# Side-chain swaps in a minibinder against THEM4

The target is acyl-coenzyme A thioesterase THEM4 from Thermodesulfobacteriota.

Target sequence: MKKEIQNPYSDNNCFFCGSENKKGLNLTCYWDEEKNEVSTEYLPAQHFVGQGDILHGGIQMGLIDELMGWTSYMLTKEMAVTTAIDIKFLRPTYICGKKISVTCRVISTEGPRVNMVATLSDNEGEKCTTATGTYHILPQNKYNDLIYNRSEIEGEHQAGK

Starting binder sequence: NPDGTFPEFEELVKEFEEAREAYKKDPSDKNLKKFKYKARDASQDAQMLKPLAPSEKAKEVYQKTEEEMEKIVEEAKKELERRRQ

The predicted pose of the binder on its target:
């Protein structure tokens, strides 16, 4: 069954899943170990409109990327970075007061690369957006160099996305 | 999946088949539009998944689906245009 993903990091300020980011989306994501699948539901905020009442494609891409990060981490327990996302906007995703759902699972691995597929569906289950993505697993020291290189910050290194 | 294609793709193909049958039963503009959109969904998904196919057989299915669905999209566009005249 699905279990809520607990973010173990002390600096949980991620724009999407960060519980402490007051300007973020504050997503709660769920892991299904039997399916190797991450899922979330999100109520689109009106201020994220692109055109008309359509949820901005960039927000949709961000939701998908967030789940891909968690899916890669939940399966491999290794930190990884996004290298590519291919996305198909099949039909508009409307901001209509109803939740949308996003799911993501791993479809293959090739050395340090994790390939995933994600689907965003409206409240009636209609598939609005589908994507594939490739994440590249990094050794812990390389990952730490990327995220802490700008400043000499002592402390726990990030895991997850 | 018998051909090695991904379940997400197979679901879109199933939705296309359902839209095709609905259009055959009732060739309204609404059903023709849905038939066209579901064909495009399957074509777009096949195009996206082809480089990640787990086998040559799956790759061939994605390629064939992309080609066949694009033909359907074009024929449906022509029929919708004819109906507007």
């Amino acid at each position: 069954m699905k279990k809520e993903i607990q973010n173990p990091y002390s600096d949980n300020n991620c724009f999407f899943c960060g519980s402490e980011n007051k300007k973020g989306l504050n997503l709660t994501c769920y892991w299904d170990e039997e399916k190797n699948e991450v899922s979330t539901e999100y109520l689109p905020a009106q201020h994220f409109v692109g055109q008309g009442d359509i949820l901005h494609g960039g927000i949709q891409m961000g939701l998908i990327d967030e789940l891909m990060g968690w899916t890669s981490y939940m399966l491999t327990k290794e930190m990884a970075v996004t290298t590519a996302i291919d996305i198909k906007f099949l039909r508009p995703t409307y901001i209509c007061g109803k939740k949308i759902s996003v799911t993501c699972r791993v479809i293959s691995t090739e050395g340090p690369r994790v390939n995933m597929v994600a689907t965003l569906s409206d409240n009636e289950g209609e598939k609005c957006t589908t994507a594939t993505g490739t994440y590249h697993i990094l050794p812990q020291n390389k990952y730490n160099d990327l995220i802490y290189n700008r400043s000499e910050i002592e402390g726990e290194h990030q895991a997850g996305k | 999946n018998p051909d090695g294609t991904f379940p997400e793709f197979e679901e879109l193909v199933k939705e296309f088949e359902e839209a095709r049958e609905a259009y055959k039963k009732d060739p309204s503009d609404k059903n023709l539009k849905k038939f066209k959109y579901k064909a495009r969904d399957a074509s777009q998904d096949a195009q996206m998944l082809k480089p990640l196919a787990p086998s040559e057989k799956a790759k061939e299915v994605y390629q064939k689906t992309e080609e066949e669905m694009e033909k359907i999209v074009e024929e449906a566009k022509k029929e919708l245009e004819r109906r507007r005249q």

All structures and binding effects come from evaluating computer-generated interfaces, not from measurement.

## E8Y

Binder E8, in helix 1, forms a salt bridge with target R105 and rests against V117. In the predictions, E8Y appears to compromise binding severely. The variant has no reliable docked position, plausibly because tyrosine adds bulk and removes the charge that pairs with arginine. The start remains the working design.

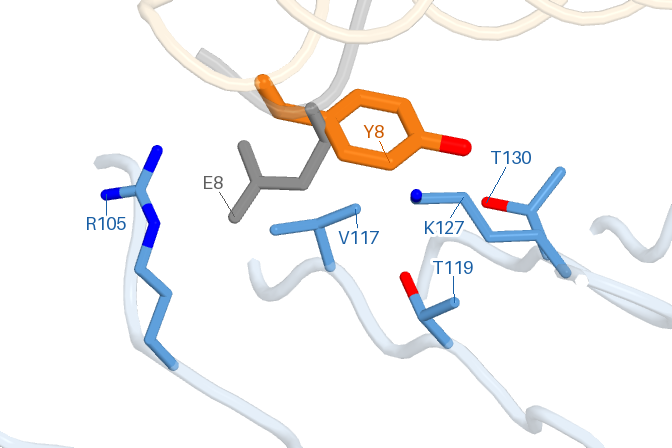
E8Y overlaid on the earlier pose near R105, V117 and K127, with the old side chain gray, the new one orange and target residues blue. Each close-up shows one of several predicted models, with close polar atoms joined by dashes; the text goes by what most predictions agree on, which may be fewer bonds.

## F6L + L52E

Binder loop residue F6 touches target I107, while L52 in helix 2 touches I107 and T132. The pair greatly weakens the predicted interaction and is dropped. Its placement is uncertain. Both swaps reduce the nonpolar surface available to I107, so either could be responsible.

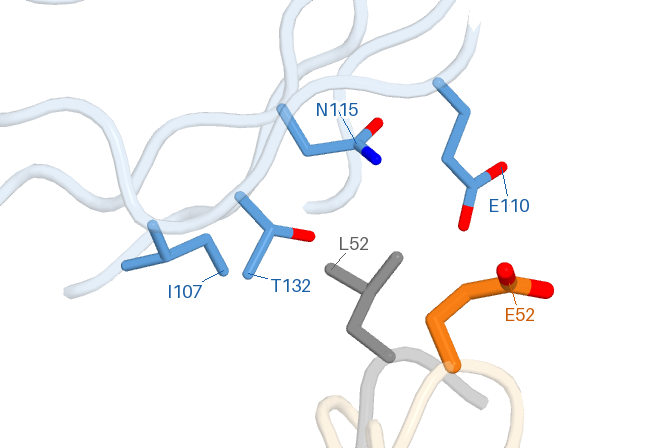
L52E overlaid on the earlier pose near target I107, N115 and T132.

## E15R + D41S

Binder E15 in helix 1 pairs with target K127. D41 in helix 2 pairs with R91, touches L90 and lies near the like-charged E126. For this variant, predicted binding strength shrinks sharply, and neither swap is kept. No dependable pose emerges, perhaps because acidic partners for both K127 and R91 are removed.

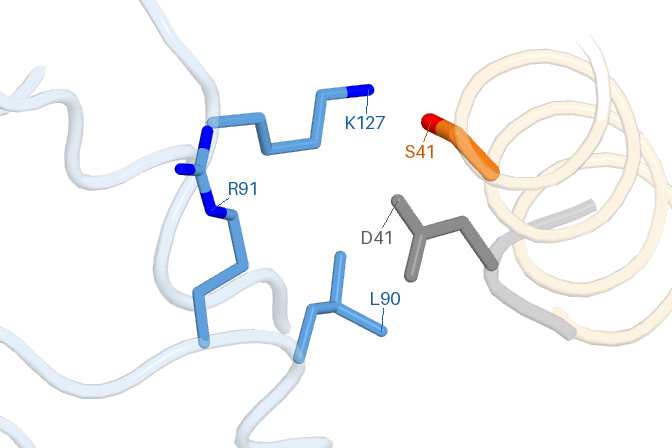
D41S with target L90, R91 and K127.

## R40Y

Binder R40, in helix 2, has no consistent target contact. R40Y produces essentially unaltered predicted binding. The tyrosine reaches target L90, and binder Q44 gains an L90 contact and a hydrogen bond to K88. These additions bring no clear benefit, and R40 stays.

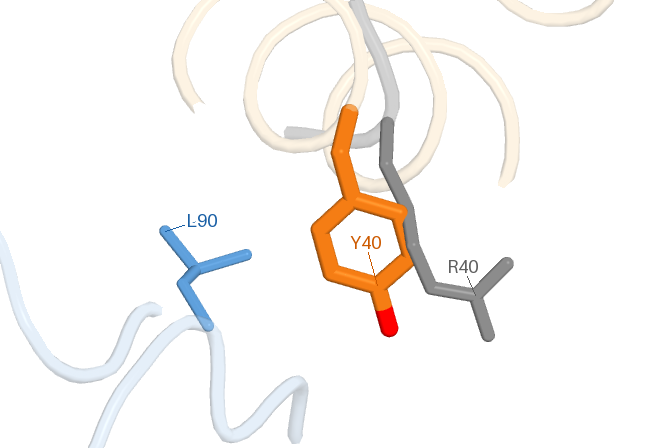
R40Y beside target L90.

## D45S

Binder D45, in helix 2, only grazes target T130. D45S appears to boost predicted binding substantially and enters the working design. Serine makes no steady target contact, so contacts do not explain the gain. One possibility is that it avoids the cost of partly burying an unpaired carboxylate.

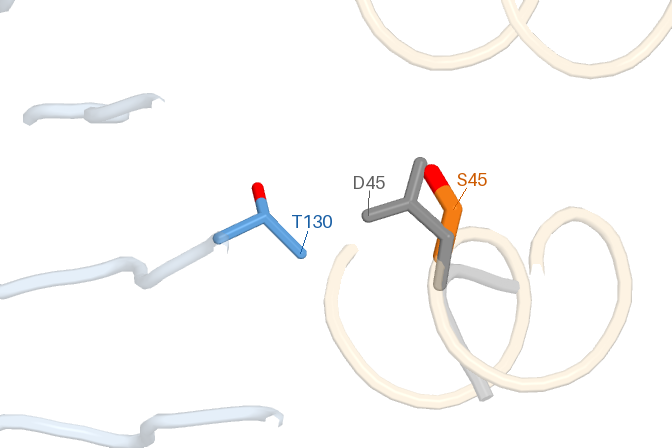
D45S beside target T130.

## F6M + D41L

Binder F6 lies against target I107, and D41 bridges to R91 beside L90. Together these swaps markedly weaken the modelled interaction and are discarded. The binding geometry is unresolved. Leucine cannot replace the salt bridge, although losing the aromatic ring at position 6 may also matter.

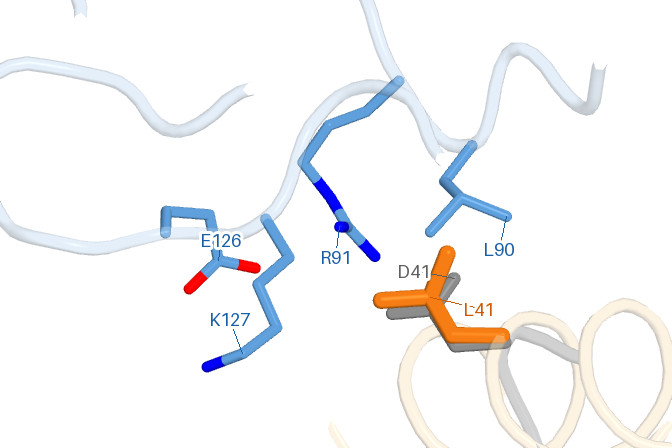
D41L overlaid on the earlier pose near target L90, R91, E126 and K127.

## P7I + L49M

Binder P7 in helix 1 contacts target R105, and L49 in helix 2 brushes V117 and T132. Predicted binding strength persists at about the same level, so the working design is unchanged. I7 only skims R105, M49 remains marginal, and binder E11 loses its salt bridge to K127. These nonpolar replacements seem tolerated but add no firm packing.

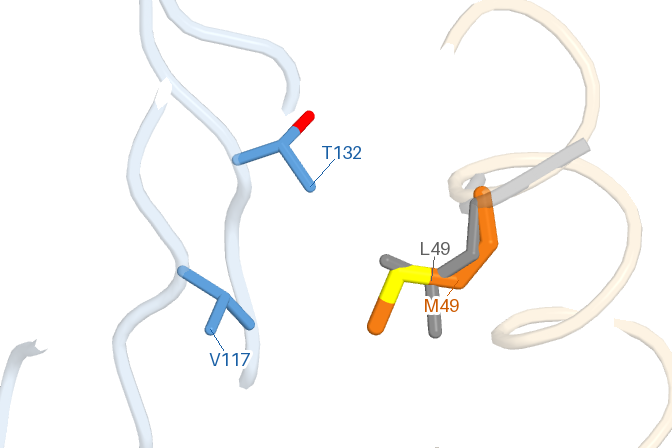
L49M with target V117 and T132.

## E8D + E11A

Binder E8 engages target R105 and V117, while E11, also in helix 1, lies against K127 and pairs with its charge. The combination produces much weaker predicted binding and is set aside. D8 retains the glutamate's contacts, whereas A11 loses hold of K127. That points toward position 11, though a cost from shortening E8 cannot be excluded.

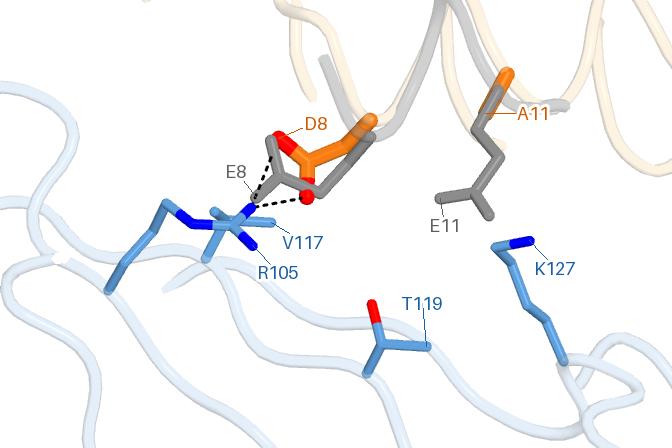
E8D + E11A with target R105, V117, T119 and K127.

## E11K + L49V

Binder E11 forms a salt bridge with target K127, and L49 lightly contacts V117 and T132. In the model, this pair appears to compromise binding heavily and is not retained. No trustworthy pose is found. Repulsion between K11 and K127 is a likely contributor, but valine's effect is not separated.

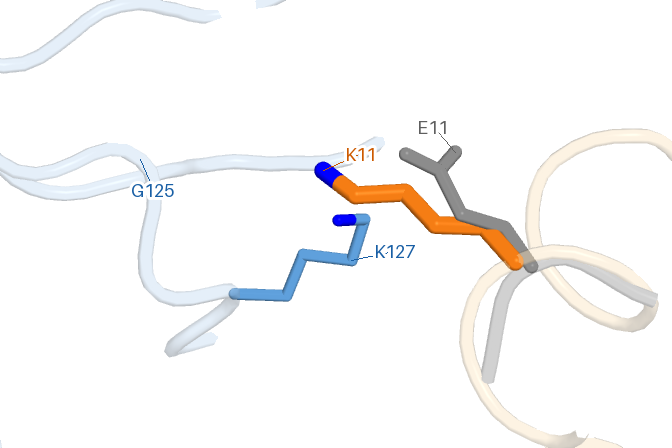
E11K overlaid on the earlier pose near target G125 and K127.

## E8D + E11P

Binder E8 and E11 pair with target R105 and K127, respectively. These swaps strongly weaken the predicted interaction, and both glutamates stay. The variant cannot be placed with confidence. Proline removes a charge partner for K127 and may distort helix 1, although E8D again accompanies the change.

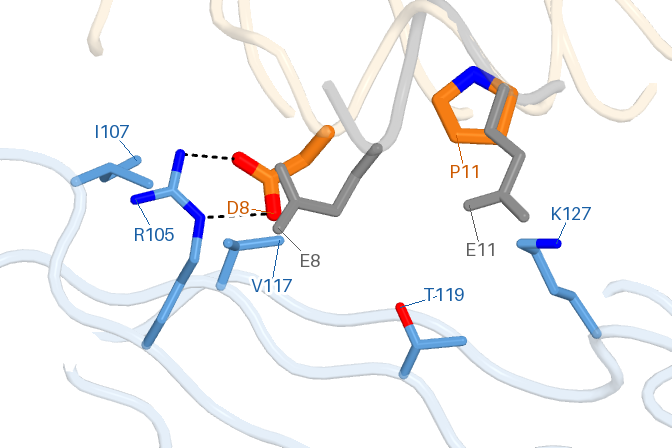
E8D + E11P with target R105, I107, V117 and K127.

## Q44V

Binder Q44, in helix 2, hydrogen-bonds to target K88 and packs against K88 and L90. For Q44V, computed binding strength shrinks, and glutamine is kept. Valine preserves the packing but cannot form the hydrogen bond. The Y37 contact with target R91, the Q47 bond to K88 and the M48 contact with D86 also disappear, suggesting that glutamine helps seat the helix.

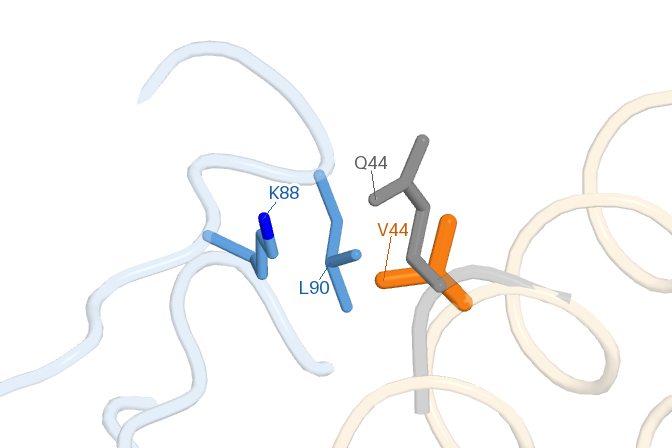
Q44V with target K88 and L90.

## D41I

Binder D41 sits among target L90, R91 and E126. D41I produces far weaker predicted binding and is rejected. Its pose is uncertain, but this single swap suggests that pairing with R91 outweighs any repulsion from E126. The earlier serine and leucine variants fit that reading.

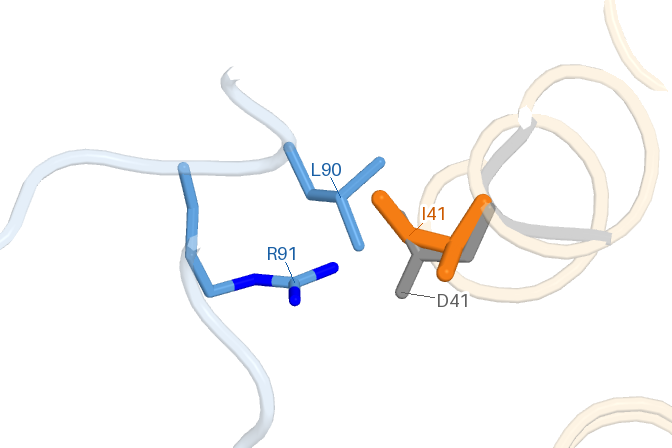
D41I overlaid on the earlier pose near target L90 and R91.

## Q47Y

Binder Q47, in helix 2, hydrogen-bonds to target K88. Q47Y appears to compromise predicted binding badly and is not carried forward. Tyrosine makes only glancing contact with K88, binder Q44 stops packing against that lysine, and D41 moves away from target E126. The rigid ring probably cannot reproduce the flexible amide's fit.

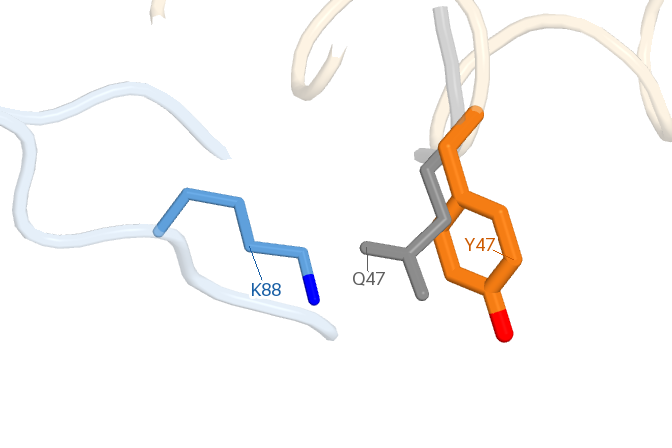
Q47Y beside target K88.

## L12F

Binder L12, in helix 1, rests against target K127. L12F strengthens the predicted interaction and joins D45S in the working design. Phenylalanine keeps the K127 contact and also reaches L90 and T130, so its larger ring likely fills space that leucine leaves open.

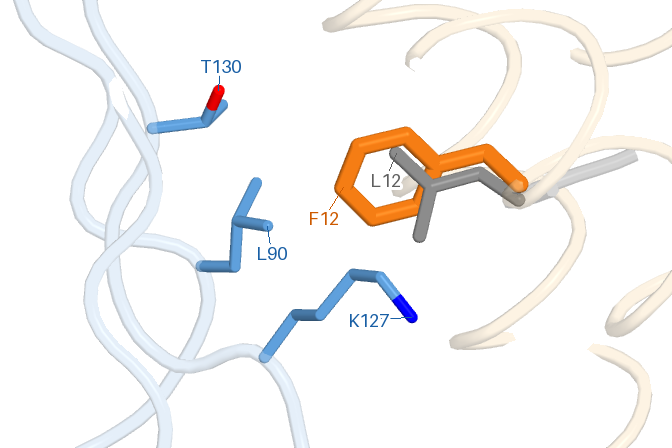
L12F with target L90, K127 and T130.

## Y37D + L52F

In binder helix 2, Y37 touches target R91, and L52 touches I107, N115 and T132. For this variant, predicted binding strength grows, and both swaps enter the working design. D37 is only just in contact with R91, F52 keeps the leucine's partners, and binder L49 now packs against V117. Fuller packing or a more favorable charge near R91 could contribute, but neither swap is isolated.

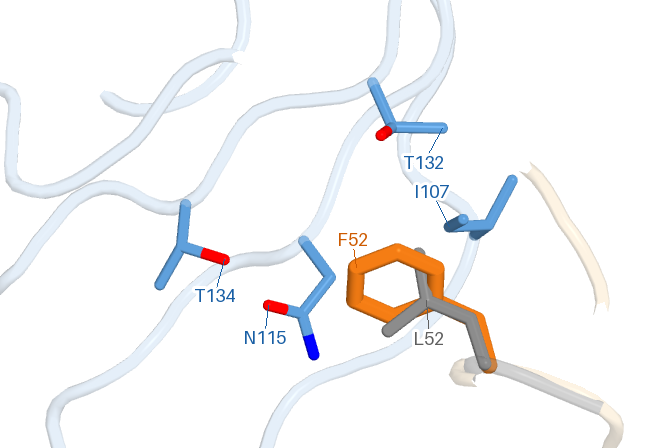
L52F with target I107, N115, T132 and T134.

## F6I + F52K

Binder F6 and F52 both contact target I107, with F52 also meeting N115 and T132. The pair produces weaker predicted binding and is dropped. I6 touches I107 and V117, while K52 hydrogen-bonds to N115 and T134 and retains T132 but leaves I107. Binder P7 and L49 lose their packing against R105 and V117, respectively. The new polar contacts apparently do not repay these losses.

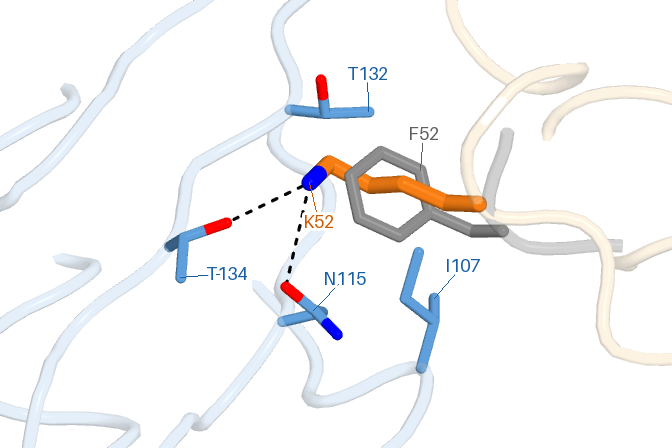
F52K with target I107, N115, T132 and T134.

## F52S

Binder F52 covers target I107, N115 and T132. In the predictions, F52S appears to compromise binding severely, so phenylalanine stays. Serine retains only a faint contact with I107, suggesting that this site needs substantial nonpolar bulk.

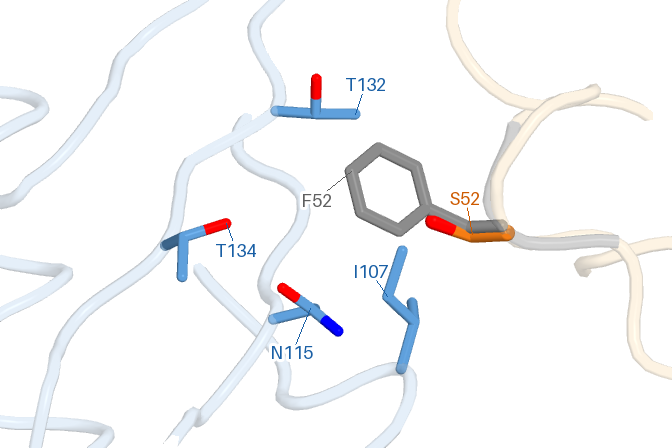
F52S with target I107, N115, T132 and T134.

## The final design and what the target favors

The best design carries L12F + Y37D + D45S + L52F. It has a confidently modelled interface and is predicted to bind far better than the start.

Final binder sequence: NPDGTFPEFEEFVKEFEEAREAYKKDPSDKNLKKFKDKARDASQSAQMLKPFAPSEKAKEVYQKTEEEMEKIVEEAKKELERRRQ

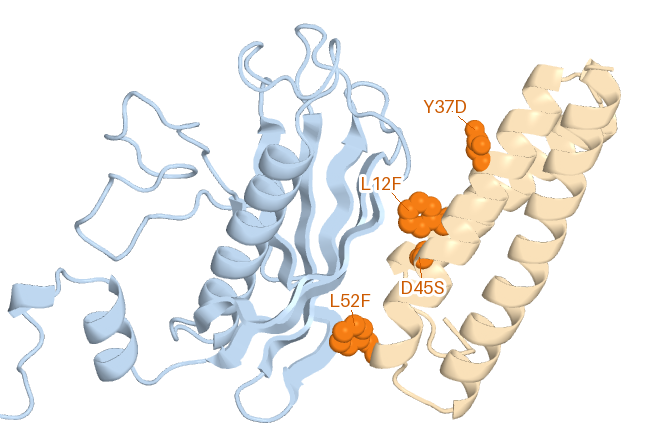
The final complex, with the target pale blue, the binder pale orange and side chains that differ from the start as orange spheres.

The predictions favor large nonpolar side chains against the target's strands and the adjoining loops. Binder F12 spans target L90, K127 and T130, and F52 covers I107, N115 and T132. F6 also meets I107, though it is never changed alone. M48 lies across D86, K88 and T130 to T132, but its role is untested.

They also favor acidic partners for the target's basic residues: binder E8 for R105, D41 for R91, and E11 and E15 for K127. The evidence is most direct for E8 and D41, each of which is swapped singly. Target K88 is best served by the glutamines at binder positions 44 and 47, and position 45 favors neutral serine over aspartate.

The predictions argue against removing or reversing those acidic charges, replacing the glutamines with valine or tyrosine as tried here, or putting a small polar residue at position 52. Extra contact alone, as with R40Y, need not improve predicted binding.